Interviewer: The target is the DUF4939 domain-containing protein from Heterobasidion irregulare.

Target sequence: MSGQASTFTDTPPTTVQSGRGKVKLPDNYTGDHIESQKFMLQCLLLFTAESDRYKTDQDKISLVLSCMRYGTAGAWVENFLLKSVGVDPPTDLGTWMNFLAKFRLQFRETGKTNKA

Starting minibinder sequence: MEKFLKLLDKIAERFADLSEKAAKAAAKVIVYNKYGDKGLKMFKENEKYFEEKLKEIKEKRKNQ

Structure prediction before any mutation:
């Protein structure tokens, strides 16, 4: 089964030892621009450490989207996904480089403090 | 146990906090990317299963 592993989903709980709850997956990202670099670094480190799981751009993009479930990040993800199925047939998620550029444009710091 | 339904379960777990519409959009894109038109057909045939799974997960998280 490893050749067709659960391609876009969580790794098996490889960090489930004693203590449990220490998972190597990135923290959920809510859209705070201050935390955007940290979140993306967590994603990139995961992709490097688990390169056999995250081989395609689609796998990488799906992982990132699944970690953006709340707040401004969640809203952005909803729009991103709805656009993909707004055409027939649905588009793929695009390239990793294009997605990363869109993410950084949306959530990068631009010299302002993030206010509610 | 069918691999397709397992895939839908995983998608539902990952995207249950979004609207149903967005979660279904994620499912369609992912299954199309993996299986092409066959994936879209299988999703349509199992759309109700996916919707019920989303509802089940949302209720489970609400009870926590």
């Amino acid at each position: 089964m490893s050749g067709q592993a659960s391609t876009f989903t969580d790794t098996p709980p490889t960090t489930v030892q004693s203590g449990r709850g220490k998972v190597k997956l990135p923290d959920n990202y809510t859209g705070d621009h201050i935390e955007s670099q940290k979140f993306m670094l967590q994603c990139l480190l995961l992709f490097t450490a688990e390169s056999d799981r995250y081989k395609t751009d689609q796998d990488k993009i799906s992982l990132v989207l699944s970690c953006m479930r709340y707040g401004t990040a969640g809203a952005w993800v909803e729009n991103f996904l709805l656009k993909s199925v707004g055409v027939d047939p649905p588009t793929d998620l695009g390239t990793w480089m294009n997605f990363l550029a869109k993410f950084r444009l949306q959530f990068r710091e631009t010299g302002k403090t993030n206010k509610a | 146990m069918e691999k397709f339904l397992k895939l839908l379960d995983k998608i539902a777990e990952r995207f249950a906090d979004l609207s149903e519409k967005a979660a279904k959009a994620a499912a369609k894109v992912i299954v199309y990317n993996k299986y092409g038109d066959k994936g879209l057909k299988m999703f349509k045939e199992n759309e109700k299963y996916f919707e019920e799974k989303l509802k089940e997960i949302k209720e489970k998280r609400k009870n926590q």

Designer: All structures and binding outcomes discussed here are computed predictions, not measurements.

Interviewer: Does Asp17Lys/Ala25Glu in the binder help or harm its binding?

Designer: It harms predicted binding, so the starting design stays. The binder's loop residue Asp17 originally forms a salt bridge with target Arg69 and a hydrogen bond with Tyr70, while Ala25, in helix 2, rests against target Leu81 and Val85. The variant cannot be placed reliably. Lysine might repel the arginine, and glutamate might suit the hydrophobic patch poorly, but their effects are not separated.

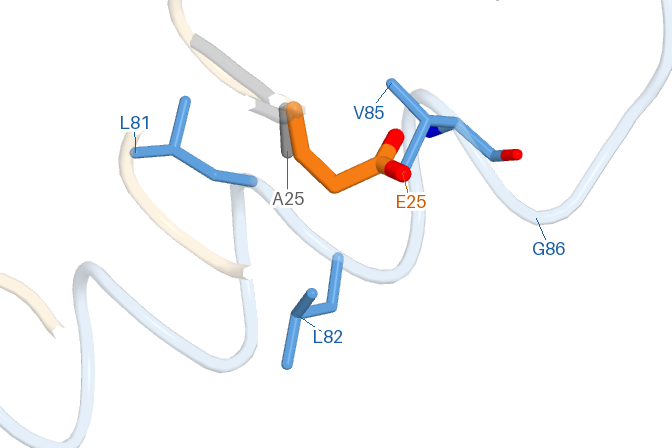
Ala25Glu, overlaid on the earlier design's pose, with the old side chain gray, the new one orange and target Leu81, Leu82, Val85 and Gly86 blue. Throughout, dashed lines are the polar contacts of just the one model drawn; only those that persist from model to model count as bonds in the text.

Interviewer: How does the Lys10Arg/Lys21Arg variant bind compared with the starting design?

Designer: It is predicted to bind about as well, and is not kept. Beforehand, Lys10 in binder helix 1 has no stable contact, and Lys21 in helix 2 lies against target Leu82. Both swaps preserve a long, positive side chain, which may explain the tolerance, though the variant's pose is uncertain.

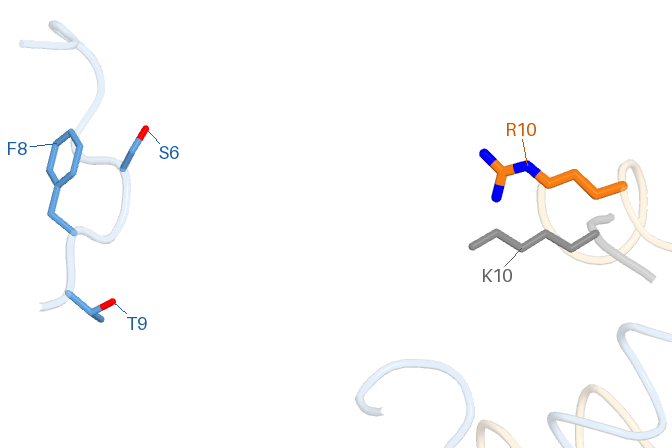
Lys10Arg, shown with target Ser6, Phe8 and Thr9.

Interviewer: Does Arg14Glu leave affinity intact?

Designer: Yes, predicted affinity is roughly intact, and the starting design stays. Arg14, in binder helix 1, touches and hydrogen-bonds to target Ser66. There is no dependable pose for the glutamate variant, but tolerating a charge reversal suggests that the arginine is not essential.

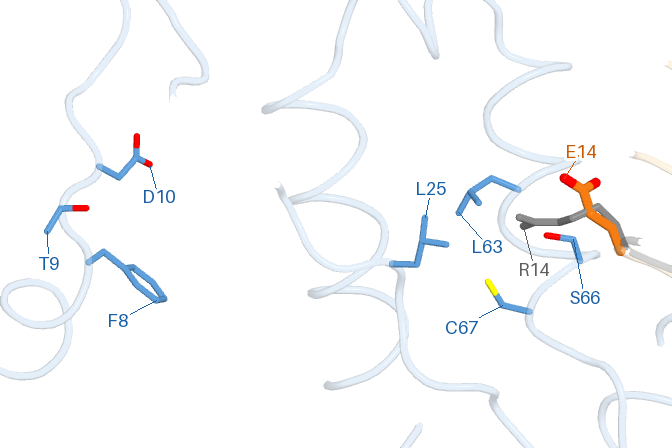
Arg14Glu, with target residues including Phe8, Leu63, Ser66 and Cys67.

Interviewer: Tell me plainly whether Ala25His helps or harms.

Designer: It helps predicted binding, and this becomes the best design so far. Alanine in binder helix 2 touches target Leu81 and Val85. Histidine keeps both contacts and also reaches target Ser84, forming a hydrogen bond. Its ring offers a flat packing surface together with polar nitrogens, which seems to suit a spot where hydrophobic side chains adjoin a hydroxyl.

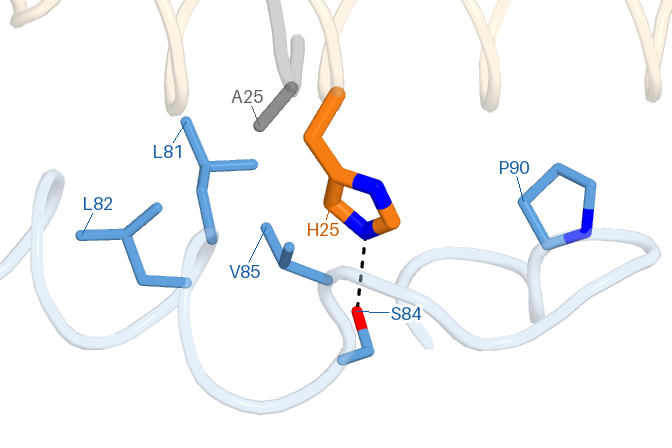
Ala25His, with target residues including Leu81, Ser84 and Val85.

Interviewer: How does Val29Ala compare with the best design so far?

Designer: It is predicted to bind more weakly, so valine stays. In binder helix 2, Val29 sits against target Asp92 and Leu93, whereas alanine reaches only Leu93. The binder shifts and picks up contacts with target Arg69, Gly86 and Pro90, but its His25 loses target Leu81 and the hydrogen bond to Ser84. Bulk at position 29 may help hold the helix in place.

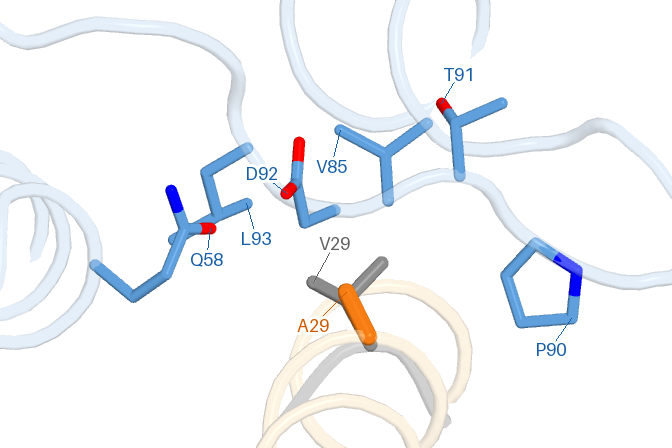
Val29Ala, with target residues including Pro90, Asp92 and Leu93.

Interviewer: Is affinity preserved with Arg14Lys/Lys21Arg?

Designer: Yes, computed affinity is about the same, and neither mutation is carried forward. At binder position 14, lysine still touches target Ser66 but gives up the arginine's contact with Phe8. At position 21, arginine keeps target Leu82 and adds Val85. These changes may offset each other, or each may matter little.

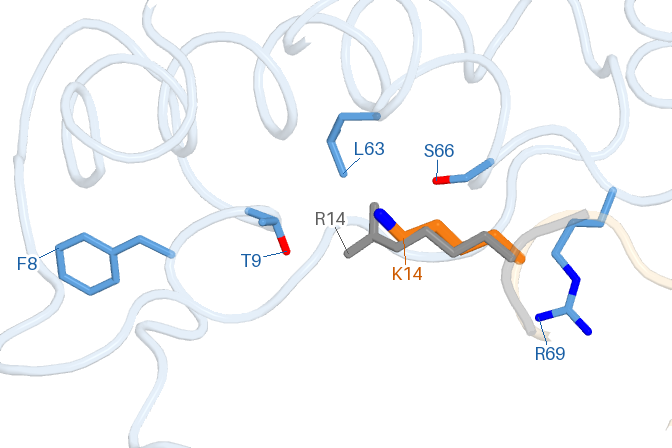
Arg14Lys, with target residues including Phe8, Ser66 and Arg69.

Interviewer: Does Leu40Met help or harm?

Designer: Neither, really, in the prediction, so leucine stays. Leu40, in binder helix 3, lies against Pro89 and Pro90 in a target loop, while methionine touches only Pro90. A flexible hydrophobic side chain of similar size appears to be an adequate substitute.

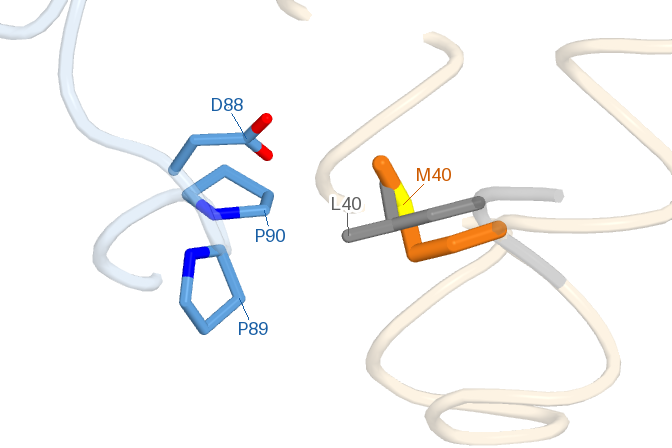
Leu40Met, shown with target Asp88, Pro89 and Pro90.

Interviewer: Describe how Lys21Gly/Lys28Arg binds compared with the best design so far.

Designer: Its modelled binding is weaker, and it is set aside. Both positions are in binder helix 2, where Lys21 leans on target Leu82 and Lys28 only grazes target Pro90. The variant has no trustworthy pose. Glycine removes the packing side chain and tends to destabilize helices, making it a plausible cause, but the arginine could contribute too.

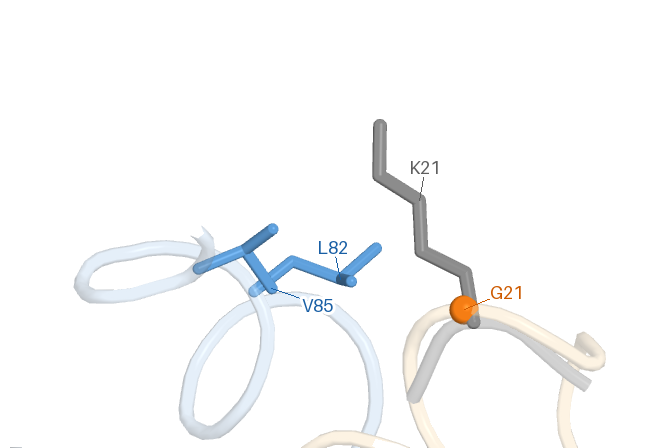
Lys21Gly, shown with target Leu82 and Val85.

Interviewer: Does Lys10Glu/Val29Ile leave affinity unchanged?

Designer: No, predicted affinity actually increases, and both mutations are kept. Binder Lys10 brushes target Thr9 and Asp10, while glutamate makes no lasting contact. Isoleucine at 29 meets target Asp92 and Leu93, as valine does, and binder His25 gains a hydrogen bond to the backbone of target Ser84. The slightly larger side chain may seat helix 2 better, but neither mutation can take the credit alone.

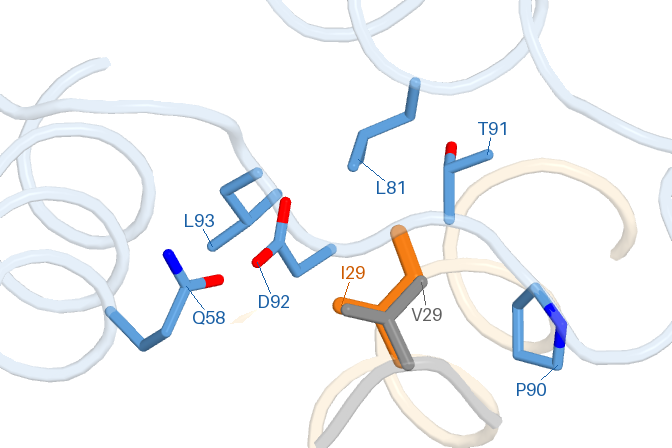
Val29Ile, with target residues including Pro90, Asp92 and Leu93.

Interviewer: Is His25Met/Ile29Val a help or a harm?

Designer: A harm to predicted binding, so His25 and Ile29 remain. Methionine spreads over target Leu81, Val85, Gly86 and Pro90 but lacks histidine's hydrogen bonds to Ser84. Valine keeps target Leu93 and trades Asp92 for Val85 and Pro90. Binder Lys21 and Tyr32 also lose touch with target Val85 and Pro89, respectively. Extra nonpolar contact may not compensate for the hydrogen bonds, although the change at 29 clouds that reading.

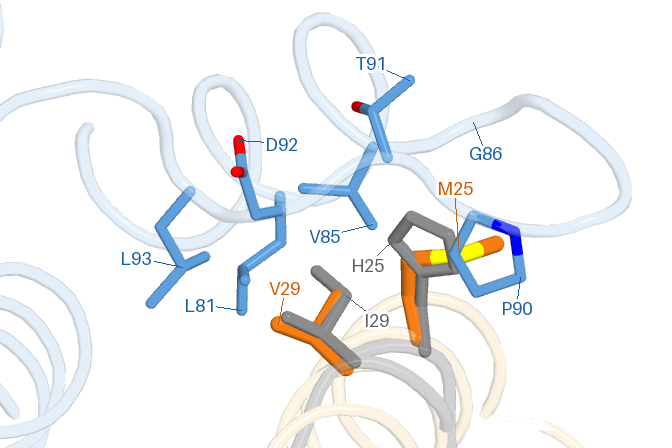
His25Met/Ile29Val, with target residues including Leu81, Val85, Pro90 and Leu93.

Interviewer: How does His25Ala alone compare with the best design so far?

Designer: It is expected to bind more weakly, so histidine stays. Alanine touches target Leu81 and Val85, but its methyl group cannot hydrogen-bond to Ser84. Binder Lys21 loses target Val85 and binder Ala22 loses target Leu82, although binder Leu18 gains target Glu78. This single reversal supports the idea that histidine's reach and polarity matter here.

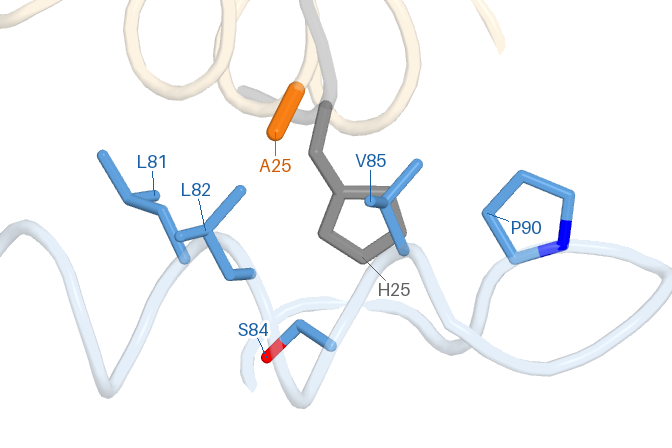
His25Ala, with target residues including Leu81, Ser84 and Val85.

Interviewer: Does affinity stay the same with Glu2Ser/Lys3Met?

Designer: No, computed affinity rises, and both mutations join the best design so far. These positions lie at the start of binder helix 1, and neither has a persistent target contact before or after. The contacts do not explain this gain.

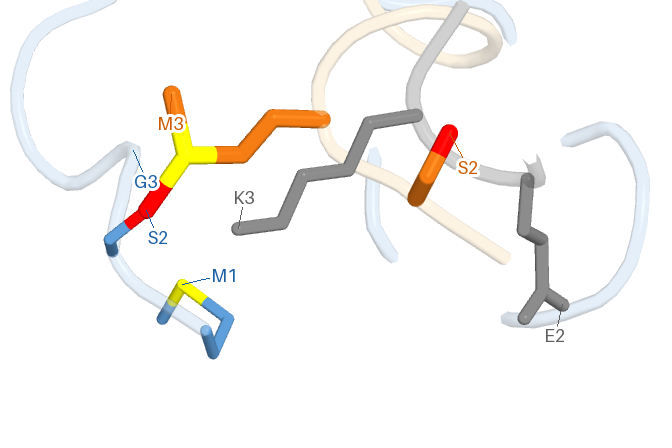
Glu2Ser/Lys3Met, shown with target Met1, Ser2 and Gly3.

Interviewer: Tell me whether Met3Gln/Asp17Ile helps or harms.

Designer: It harms modelled binding and is dropped. Glutamine at binder position 3 just skims target Ser6, where methionine has no regular partner. In the binder's loop, isoleucine still lies against target Tyr70 but loses the hydrogen bond that Asp17 makes to it. That loss is a reasonable suspect, though the two mutations are not separated.

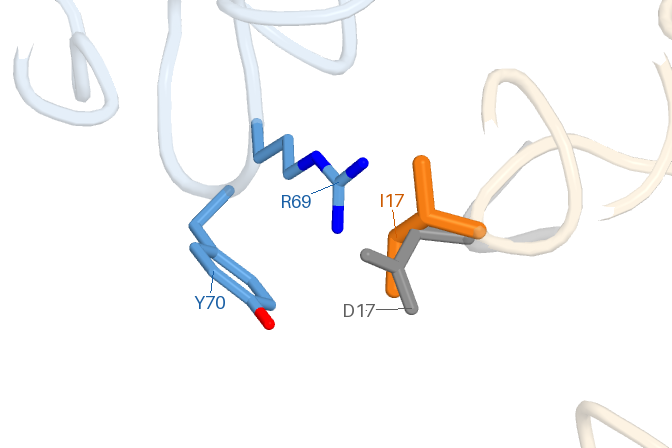
Asp17Ile, shown with target Arg69 and Tyr70.

Interviewer: How does Phe15Leu/Ala26Ser bind relative to the best design so far?

Designer: Far more weakly, by prediction, so neither mutation is kept. Phe15 in binder helix 1 covers target Leu65 and Ser66, and Ala26 in helix 2 sits against target Leu81. No reliable pose emerges for the variant. Shrinking the aromatic side chain while adding a hydroxyl beside a leucine could disrupt hydrophobic packing, but either change might dominate.

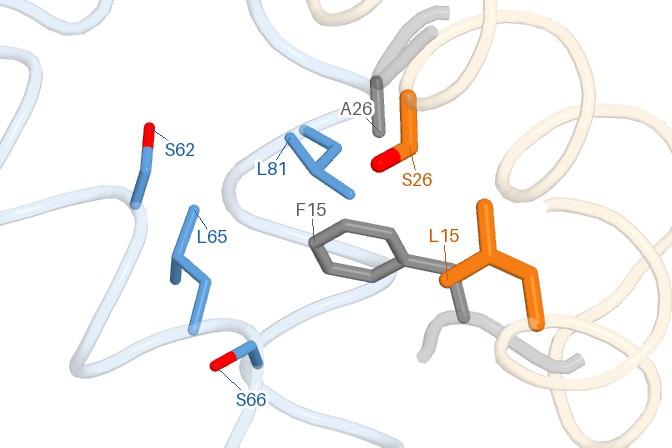
Phe15Leu/Ala26Ser, shown with target Ser62, Leu65, Ser66 and Leu81.

Interviewer: Does Ile30Trp/Asn33Tyr leave affinity intact?

Designer: No, predicted affinity drops sharply, and the pair is discarded. In binder helix 2, Ile30 hardly reaches target Ser62, whereas tryptophan contacts Gln58, Asp59 and Ser62 and hydrogen-bonds to that serine. Tyrosine at 33 touches target Thr56 and Gln58 but loses asparagine's hydrogen bond to Gln58, and binder Leu40 loses target Pro89. Two large rings may crowd this region, so added contacts need not mean a better fit.

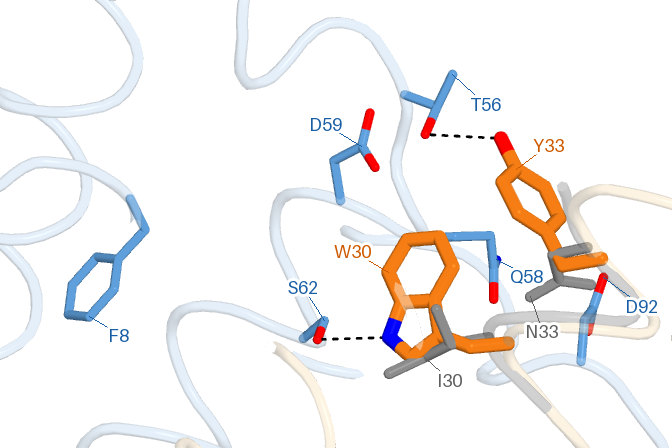
Ile30Trp/Asn33Tyr, with target residues including Thr56, Gln58, Asp59 and Ser62.

Interviewer: Does Met3Lys/His25Ala help or harm?

Designer: It harms predicted binding greatly, so Met3 and His25 stay. Alanine again forfeits the hydrogen bonds to target Ser84, and binder Ala22 loses target Leu82, though binder Asp17 and Lys28 gain target Arg69 and Val85, respectively. The drop exceeds that for His25Ala alone in an earlier design, hinting that position 3 matters. Neither residue there holds a target contact that would explain why.

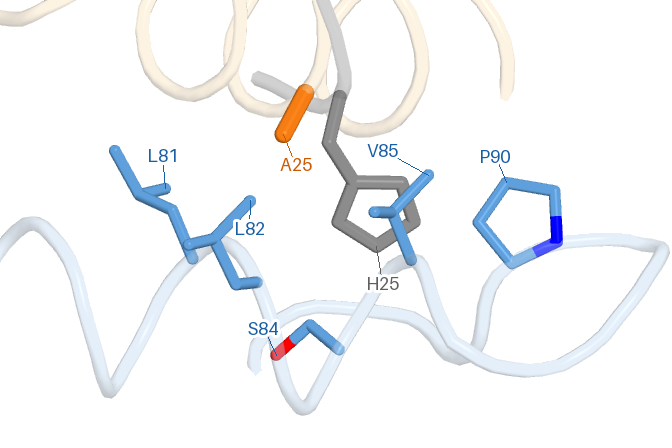
His25Ala, with target residues including Leu82, Ser84 and Val85.

Interviewer: Describe how Leu18Lys binds compared with the best design so far.

Designer: It is predicted to bind more tightly, and is carried forward. Leucine in the binder's loop touches target Val77. Lysine keeps that contact, adds target Gly74 and hydrogen-bonds to the backbone of Met68. Its carbon chain can pack while its amino tip reaches a carbonyl, which may explain the gain. The pose also shifts, bringing binder Phe15 onto target Leu81 and binder Asp17 onto target Arg69, although binder Arg14 now sits near that arginine's like charge.

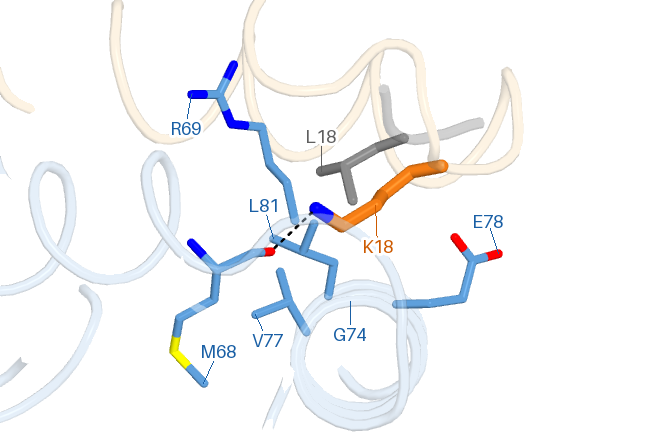
Leu18Lys, with target residues including Met68, Gly74 and Val77.

Interviewer: Is affinity preserved with Lys18Leu/Asn33Gln?

Designer: No, predicted affinity falls, so Lys18 and Asn33 remain. Leucine retains target Val77 but loses Gly74 and the hydrogen bond to Met68, while glutamine touches target Gln58 as asparagine does. The binder shifts: its Phe15 leaves target Leu81, its Arg61 loses a hydrogen bond to target Tyr70, and its Asp17 bonds to that tyrosine's side chain instead of its backbone. Undoing Leu18Lys is the likelier cause, though glutamine may contribute.

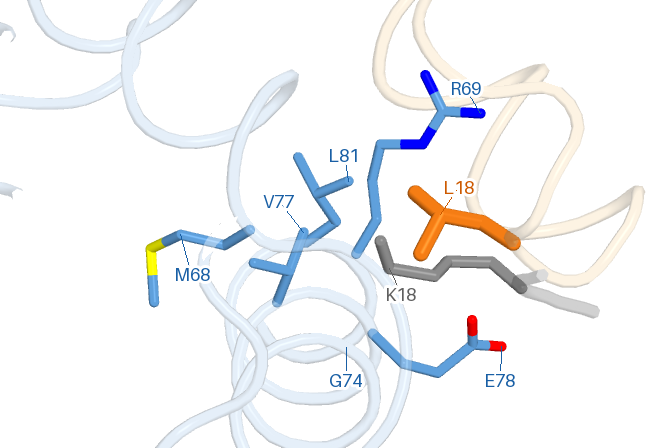
Lys18Leu, with target residues including Met68, Gly74 and Val77.

Interviewer: Which design is best overall?

Designer: The one carrying Glu2Ser/Lys3Met/Lys10Glu/Leu18Lys/Ala25His/Val29Ile. It is predicted to bind far better than the starting design, and its interface is modelled with confidence.

Final sequence: MSMFLKLLDEIAERFADKSEKAAKHAAKIIVYNKYGDKGLKMFKENEKYFEEKLKEIKEKRKNQ

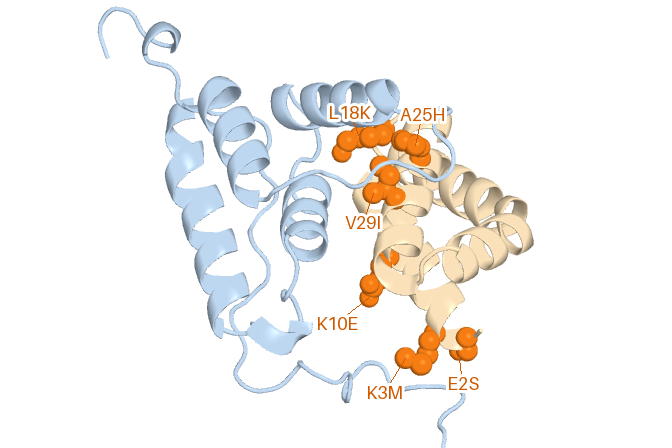
The whole final complex, with the target pale blue, the binder pale orange and the side chains that differ from the start as orange spheres.

Interviewer: What does this target want from a binder?

Designer: The predictions favor side chains that both pack and hydrogen-bond. The clearest cases, each supported by a single mutation, are binder His25, against target Leu81, Ser84 and Val85, and binder Lys18, which lies along target Gly74 and Val77 and reaches the backbone of Met68.

Around them, they favor hydrophobic packing: binder Phe15 on target Leu65 and Leu81, a small Ala26 on target Leu81, and a branched side chain such as Ile29 on target Leu93. In the binder's loop, Asp17 supplies a hydrogen bond to target Tyr70. The evidence for positions 15, 17 and 26 comes only from paired mutations. Binder Ser19 hydrogen-bonds to target Glu78 and binder Tyr32 rests on target Pro89 and Pro90, but neither is varied. Ser2 and Met3 are favored together, for reasons the contacts do not reveal.

There appears to be latitude for lysine or glutamate at binder position 14, arginine at 21 and methionine at 40. The predictions argue against alanine at 25 or 29. With less certainty about the individual cause, they also disfavor glutamate or methionine at 25, lysine or isoleucine at 17, glycine at 21, and especially leucine at 15 paired with serine at 26, or large aromatic rings at both 30 and 33.